An asparagine on a strand of the target, a heavy metal transporter from the Terrabacteria group, lay between the two halves of the binding site: the end of a helix on one side, and a surface of mostly small strand residues on the other. The binder was a nanobody of 120 residues. All structures and binding outcomes described here were computed rather than measured.

The target sequence, possibly a single domain of the protein, was: MRKIARIENLDCAVCAAKLEKAISDIAGVNAASLNFISQRLSLDINDAEYASAVEKIHKVAKKLEPDCVIKGL

The starting nanobody was: QVQLQESGGGLVQAGGSLRLSCAASGSISDFRWVGWYRQAPGKEREQVAGIKSNGRTSYADSVKGRFTISRDNDTVYLQMNSLKPEDTAVYYCAAISRRLVEAGEFPHYWGQGTQVTVSS

Predicted starting complex, target first:
């Protein structure tokens, strides 16, 4: 399942790179790309694991960037 | 132009083993993810196993402990052990590009498929 989400309140390019890596390492996330300038999070997620993967994405974002908000998942 | 070619399918008795191979015309390192899907008659295609460029692997619950995905520079392998009749399907190699298309989506590449048939 391909998804395009938006990340708000992400104001550091190094922080974006760390978040991208952490999301791409999640089980069920086949690929992730986070464009810091456009604040776009592009995802490819295993359909069978979608709900679990989304939960983990939000948890990882909260841990690494407590102020950021992910919309469109 | 990337092409994926599966091999190693065939007929095997229940409890047997098969090893599938997926060769790319380019380098496997050009992909973020390479993996295997399967589609049985009358069923939706499902992701069976995958391996990321960092070496992390994932498996469908139905094959955990029985199937192992691995890779070298040019080839991805699926070792299938303790095969059951319900593993009967066409198995497809798939790859996800490092590059996004303009819409911000990952391009996918697919092989033609290889038949795996497990007799009881």
């Amino acid at each position: 399942m391909r998804k395009i989400a938006r990340i708000e309140n992400l104001d550091c390019a190094v922080c974006a790179a760390k978040l991208e890596k952490a999301i791409s390492d999640i089980a069920g996330v086949n690929a992730a790309s986070l464009n810091f300038i456009s604040q776009r999070l592009s995802l490819d997620i295993n359909d069978a694991e979608y709900a679990s993967a989304v939960e983990k994405i939000h948890k990882v974002a909260k841990k690494l960037e407590p102020d950021c908000v992910i919309k469109g998942l | 132009q990337v092409q994926l070619q599966e091999s190693g399918g065939g007929l095997v008795q229940a409890g047997g083993s098969l090893r599938l191979s997926c060769a790319a015309s380019g380098s496997i390192s050009d992909f973020r993810w390479v993996g295997w899907y399967r589609q049985a008659p009358g069923k939706e295609r499902e992701q069976v196993a995958g391996i990321k460029s960092n070496g992390r692997t994932s498996y469908a619950d139905s094959v955990k402990g029985r199937f192992t995905i691995s890779r070298d520079n040019d080839t991805v392998y699926l070792q299938m052990n303790s095969l059951k009749p319900e593993d009967t399907a066409v198995y497809y190699c798939a790859a996800i590009s490092r590059r996004l298309v303009e819409a911000g989506e990952f391009p996918h590449y697919w092989g033609q498929g290889t038949q795996v048939t497990v007799s009881s």

Residues were numbered sequentially along each chain, without an antibody scheme. The asparagine, target N30, was contacted by binder W33 in CDR1, Q47 in the framework and K52 in CDR2. Binder N54 and R56 engaged target D25 at the helix end, while CDR3 lay across the strands. Each variant was built on, and compared with, the best design so far, termed the working design.

With W33Q and F106W, the binder was expected to bind less tightly. W33 had packed against and hydrogen-bonded to target N30, while F106 had covered target A31, A32, S33, S42 and L43. The variant could not be placed reliably, so the lost ring at 33 and the added bulk at 106 both remained possible causes.

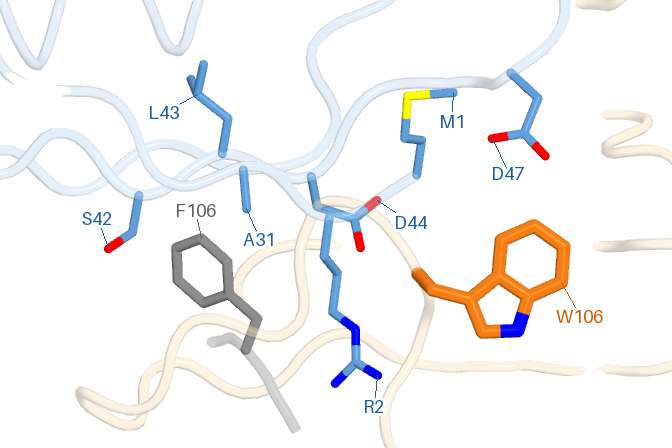
F106W is overlaid on the earlier pose near target A31, S42 and L43, with the old side chain gray, the new one orange and target residues blue. Dashes in these pictures mark polar contacts in a single prediction; the description keeps to bonds found in a majority of the models.

The bottom line on K52N and F106V was poorer predicted binding. K52 had hydrogen-bonded to the backbone of target S24, I26 and V29, where carbonyls at a helix end suit a positive charge. No dependable pose emerged, but asparagine probably lacked the reach for this role, and valine may have covered too little of the strands.

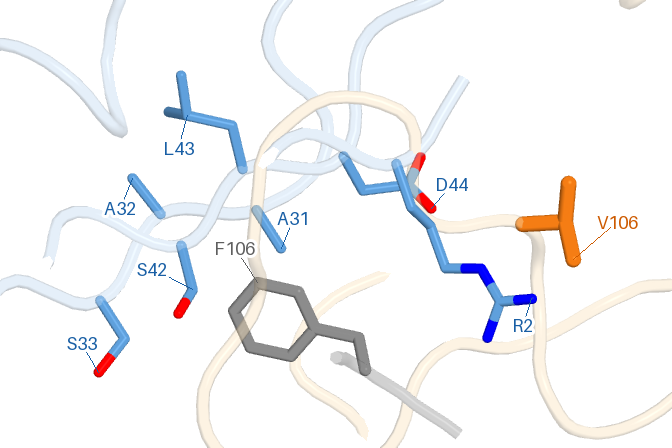
F106V is overlaid on the earlier pose near target A31, S42 and L43.

The variant R56H, E105D, F106W gave a predicted loss of affinity. R56 had formed a salt bridge with target D25, and E105 with target R2. Shorter side chains might have weakened these pairings, although the new binding geometry was too uncertain to tell.

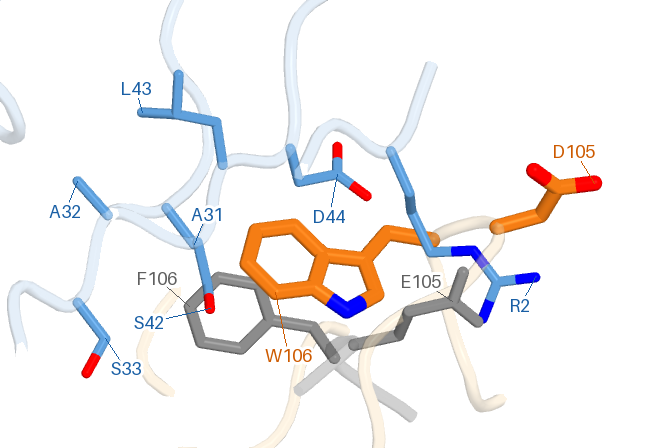
F106W and E105D are superimposed on the earlier pose beside target R2, S42 and L43.

With R32G, I96T and G104R, weaker binding was expected. R32 had rested on target A31 and bonded to the A32 backbone, I96 had lain against target D44, and the G104 backbone had bonded to target S42. Any of these contacts could have suffered, and no trustworthy complex was obtained.

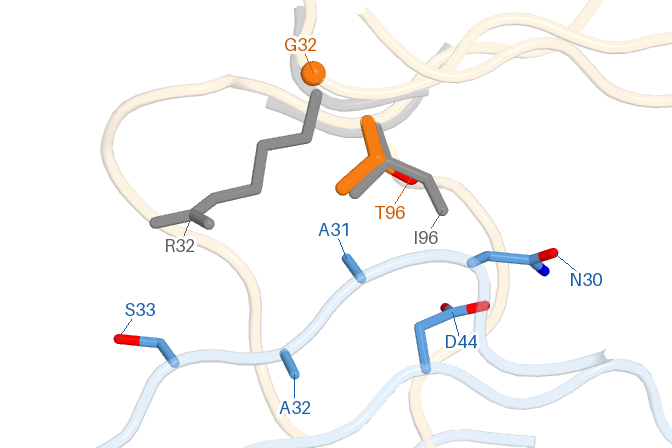
R32G and I96T are overlaid on the earlier pose near target A31, A32 and D44.

The net result of I96F, G104Y and F106L was poorer computed binding. The original residues had all met the strand bearing target S42, L43 and D44. New rings at 96 and 104 may have crowded it, but the variant had no settled orientation in which to check this.

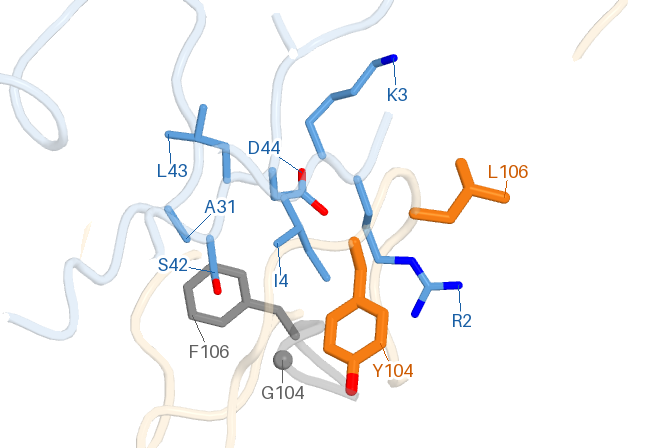
F106L and G104Y are superimposed on the earlier pose near target R2, I4 and S42.

Combining K52S with I96Q led to a predicted drop in affinity. Serine was unlikely to reach the target backbone that lysine had bound, and glutamine replaced a hydrophobic contact at target D44 with a flexible polar group. The pose was again unresolved.

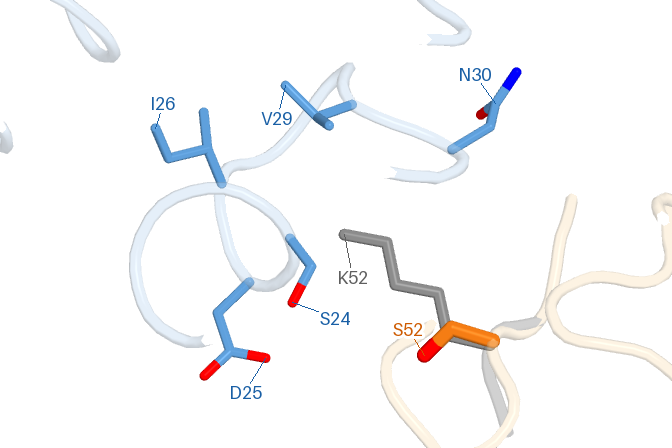
K52S is overlaid on the earlier pose beside target S24, I26 and V29.

With V101T, the binder was expected to bind more tightly. Neither residue at this CDR3 position made steady contact with the target, and binder H108 ceased to pack against target R2. The contacts therefore did not explain the gain. T101 entered the working design.

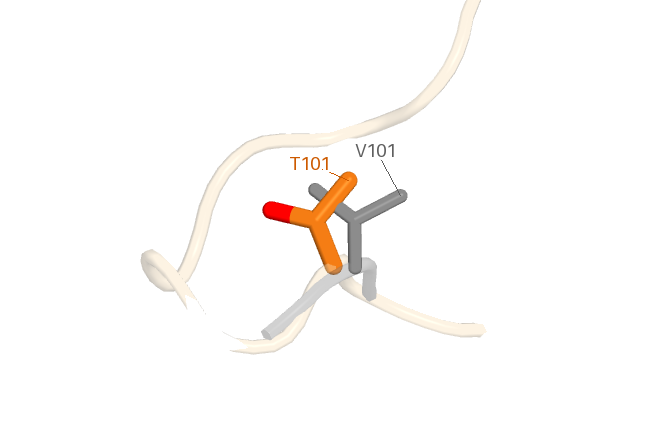
V101T is shown with no target residue close enough to be drawn.

For W33F and F106L, the outcome was improved predicted binding. F33 still lay against target N30, though without tryptophan's hydrogen bond. L106 retained target A31, S42 and L43 but gave up A32, S33 and a backbone hydrogen bond to R2. Binder I96 shifted from target N30 to A31, binder H108 gained packing against target R2 and D44, and binder L100 left target S42. The smaller hydrophobic residues may have let their neighbours settle more favorably. Both were kept, and neither could be credited alone.

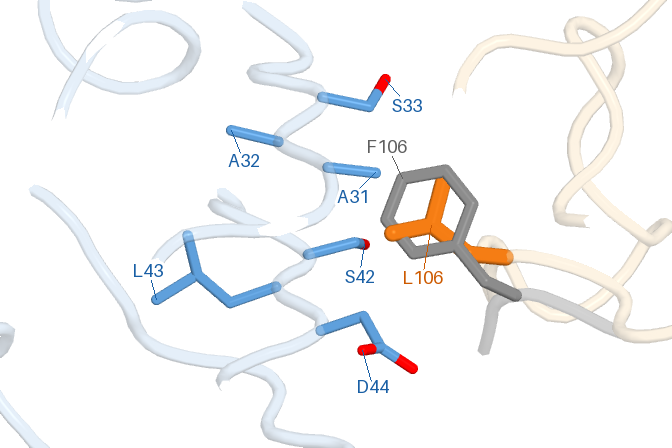
F106L is shown against target A31, S42 and L43.

The variant L100G, L106F showed a predicted affinity loss. Glycine abandoned the contact that L100 had made with target S33. The restored phenylalanine touched target S42 and L43 but missed A31, and binder H108 no longer packed against target D44. Sparser coverage of the strands was a plausible cause.

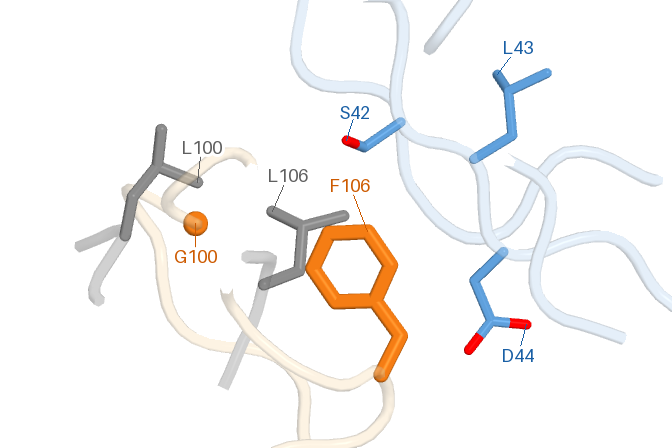
L106F and L100G appear near target S42, L43 and D44, with the old binder laid onto the new pose.

With F33Y, R56D and L106F, the binder was expected to hold less tightly. Y33 preserved packing against target N30, and F106 regained target A32 and its backbone bond to target R2. D56, however, put a negative charge close to target D25, which arginine had only grazed. That repulsion may have outweighed the recovered contacts.

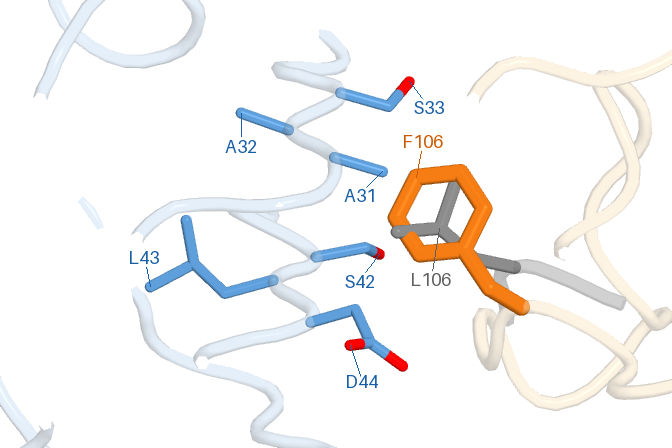
L106F is shown against target A31, A32, S42 and L43.

The bottom line on F33H and L100Y was much poorer predicted binding. F33 had covered target N30, and L100 had leaned on target S33. A more polar ring at the first site or a bulkier residue at the second could have been responsible, but no reliable arrangement was found.

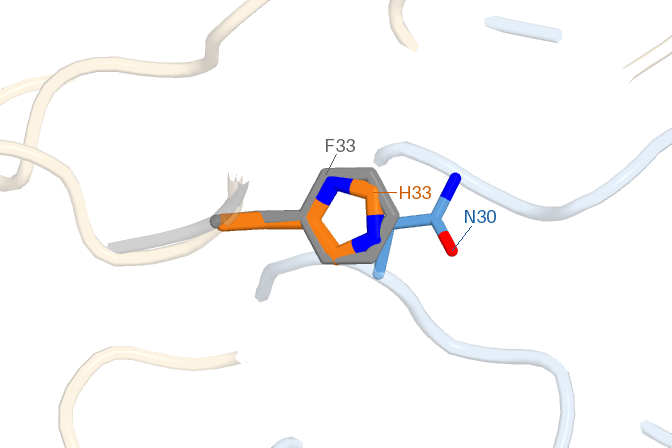
F33H is overlaid on the earlier pose beside target N30.

Pairing F33L with L100I produced a large predicted loss of affinity. The residues that had faced target N30 and S33 stayed hydrophobic, yet the complex became ill-defined. Shape therefore seemed to matter at one or both positions, perhaps because a flat ring lies well against an asparagine amide.

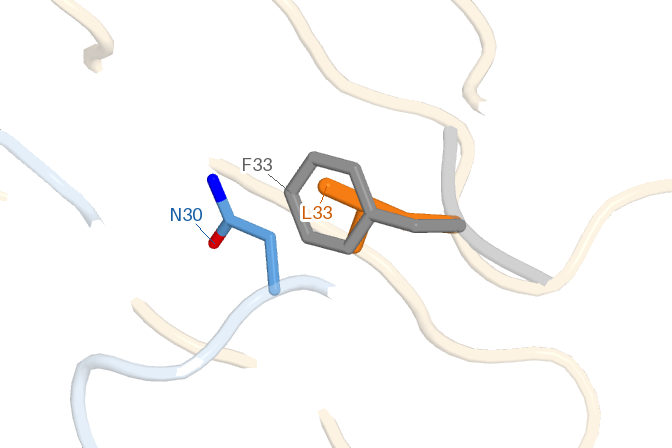
F33L is superimposed on the earlier pose next to target N30.

With R32N, F33Q and I96R, far weaker binding was expected. The replaced residues had together contacted target N30, A31, A32 and D44. Arginine at 96 could in principle have paired with that aspartate, but no credible pose supported this, and lost packing may have dominated.

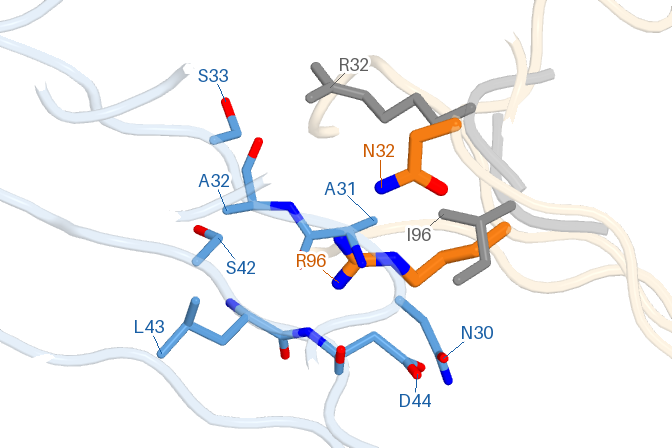
R32N and I96R are overlaid on the earlier pose near target A31, A32 and D44.

The net result of F33S, K52L and H108D was much poorer computed binding. The mutations removed the ring over target N30 and the amine that bound the target backbone, and put an acid where H108 had hydrogen-bonded to target D44. Each was a plausible liability, although the variant's own contacts could not be established.

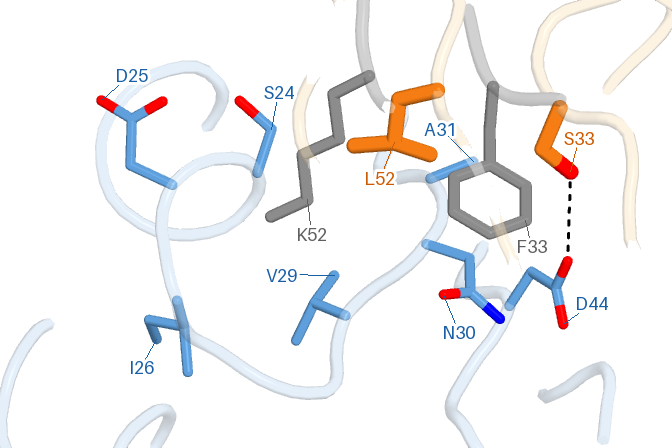
K52L and F33S are shown near target S24, I26, V29 and N30.

The variant F33M, R56Y gave a predicted decline in affinity. Methionine maintained contact with target N30, and tyrosine packed against target D25, which arginine had only brushed. Binder H108 lost its packing against target D44. The new contact apparently did not compensate for this, or for the missing ring at 33 or charge at 56.

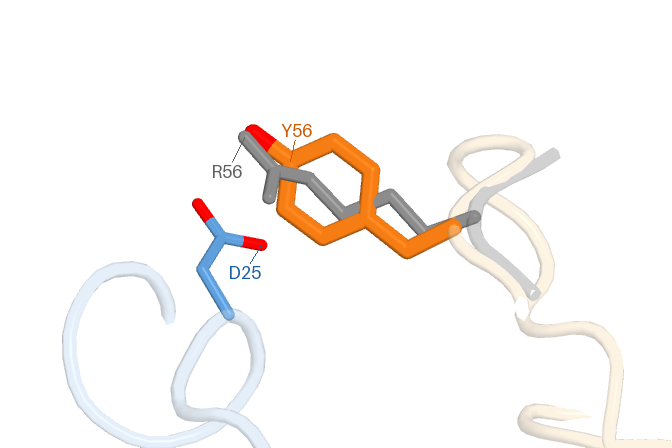
R56Y is shown beside target D25.

With S58G, R99V and P107W, tighter binding was expected. None of these positions touched the target consistently, before or after. Packing against target D44 passed from binder H108 to L106, suggesting an indirect effect on the shape of CDR3. All three mutations joined the working design.

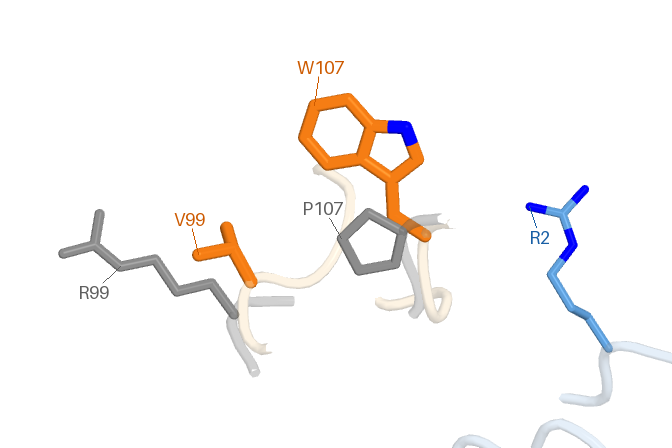
P107W and R99V are shown with target R2.

For F31L and G104E, the outcome was improved predicted binding. Neither new residue made a lasting target contact, and the backbone bond from G104 to target S42 disappeared, as did some packing against target I4, A31 and S33. However, binder R32 and R98 now formed salt bridges with target E20, and R98 also hydrogen-bonded to target S33. The loops had probably rearranged to bring these opposite charges together. Both mutations were carried forward.

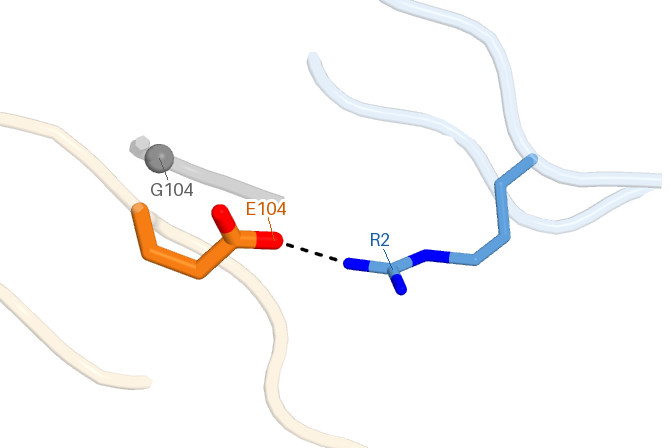
G104E is shown with target R2.

The variant A103I had about the same predicted affinity as the working design. Alanine had only skimmed target R40, and isoleucine found no steady partner, so its extra hydrophobic surface seemed to go unused. Alanine was retained.

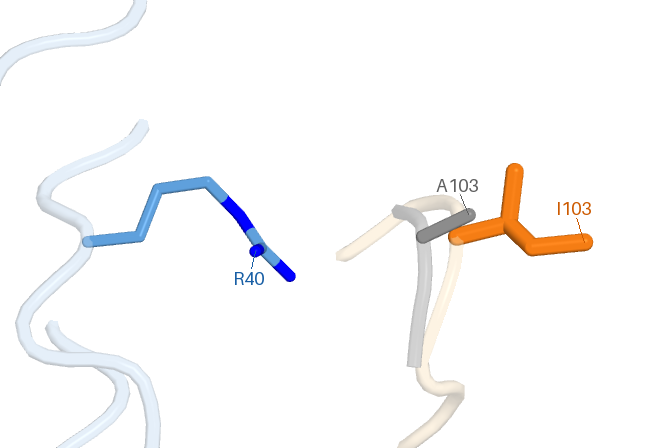
A103I is shown near target R40.

With N54R, E105Q and L106I, the binder was expected to bind far less tightly. R54 replaced a hydrogen bond to target D25 with a salt bridge and lay against target K21. Q105 engaged target S33 and N35, where glutamate had made only glancing contacts, and I106 added target A32 to the surface leucine had covered. These richer contacts did not explain the result, although binder R98 lost its hydrogen bond to target S33, and the arginine beside target K21 may have met repulsion.

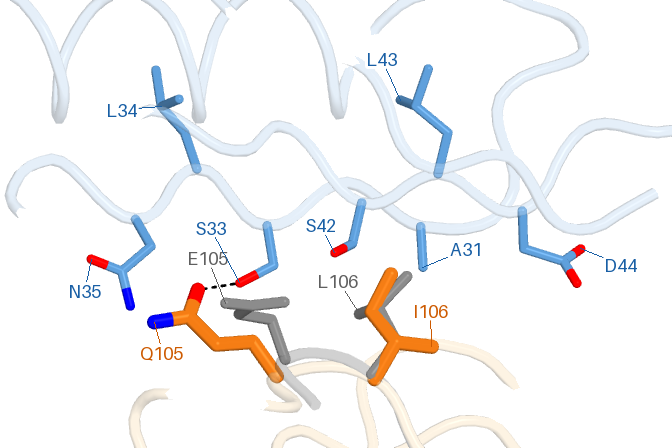
L106I and E105Q are shown near target S33, N35, S42 and L43.

The best design overall carried F31L, W33F, S58G, R99V, V101T, G104E, F106L and P107W. It was predicted to bind far better than the starting nanobody, through a confidently modelled interface.

Its sequence was: QVQLQESGGGLVQAGGSLRLSCAASGSISDLRFVGWYRQAPGKEREQVAGIKSNGRTGYADSVKGRFTISRDNDTVYLQMNSLKPEDTAVYYCAAISRVLTEAEELWHYWGQGTQVTVSS

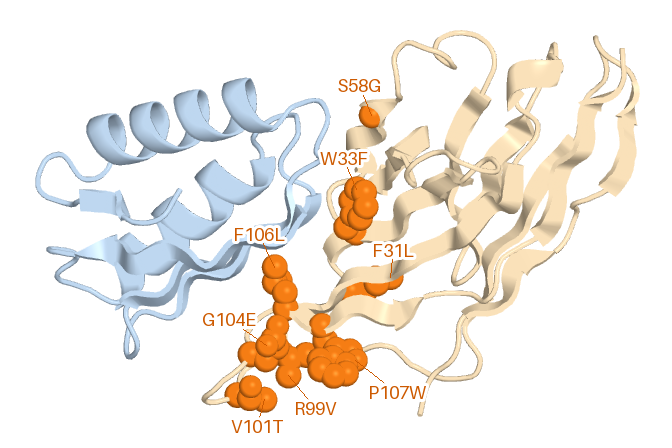
The final complex is shown with the target pale blue, the binder pale orange and the side chains that differ from the start as orange spheres.

Taken together, the predictions favored positive and polar residues facing the target helix: arginines at binder 32 and 98 for target E20, lysine at 52 for the backbone of target S24, I26 and V29, and asparagine at 54 with arginine at 56 for target D25. Over the strands they favored phenylalanine at 33 and glutamine at 47 against target N30, aliphatic I96 and L106 on the surface around target A31 and L43, and histidine at 108 between target R2 and D44. They also rewarded some loop mutations at positions without steady target contact. They disfavored acids facing target D25 or D44, replacement of K52 or I96, tryptophan at 106, and polar or non-aromatic residues at 33, although each of these cautions was inferred from variants bearing several mutations.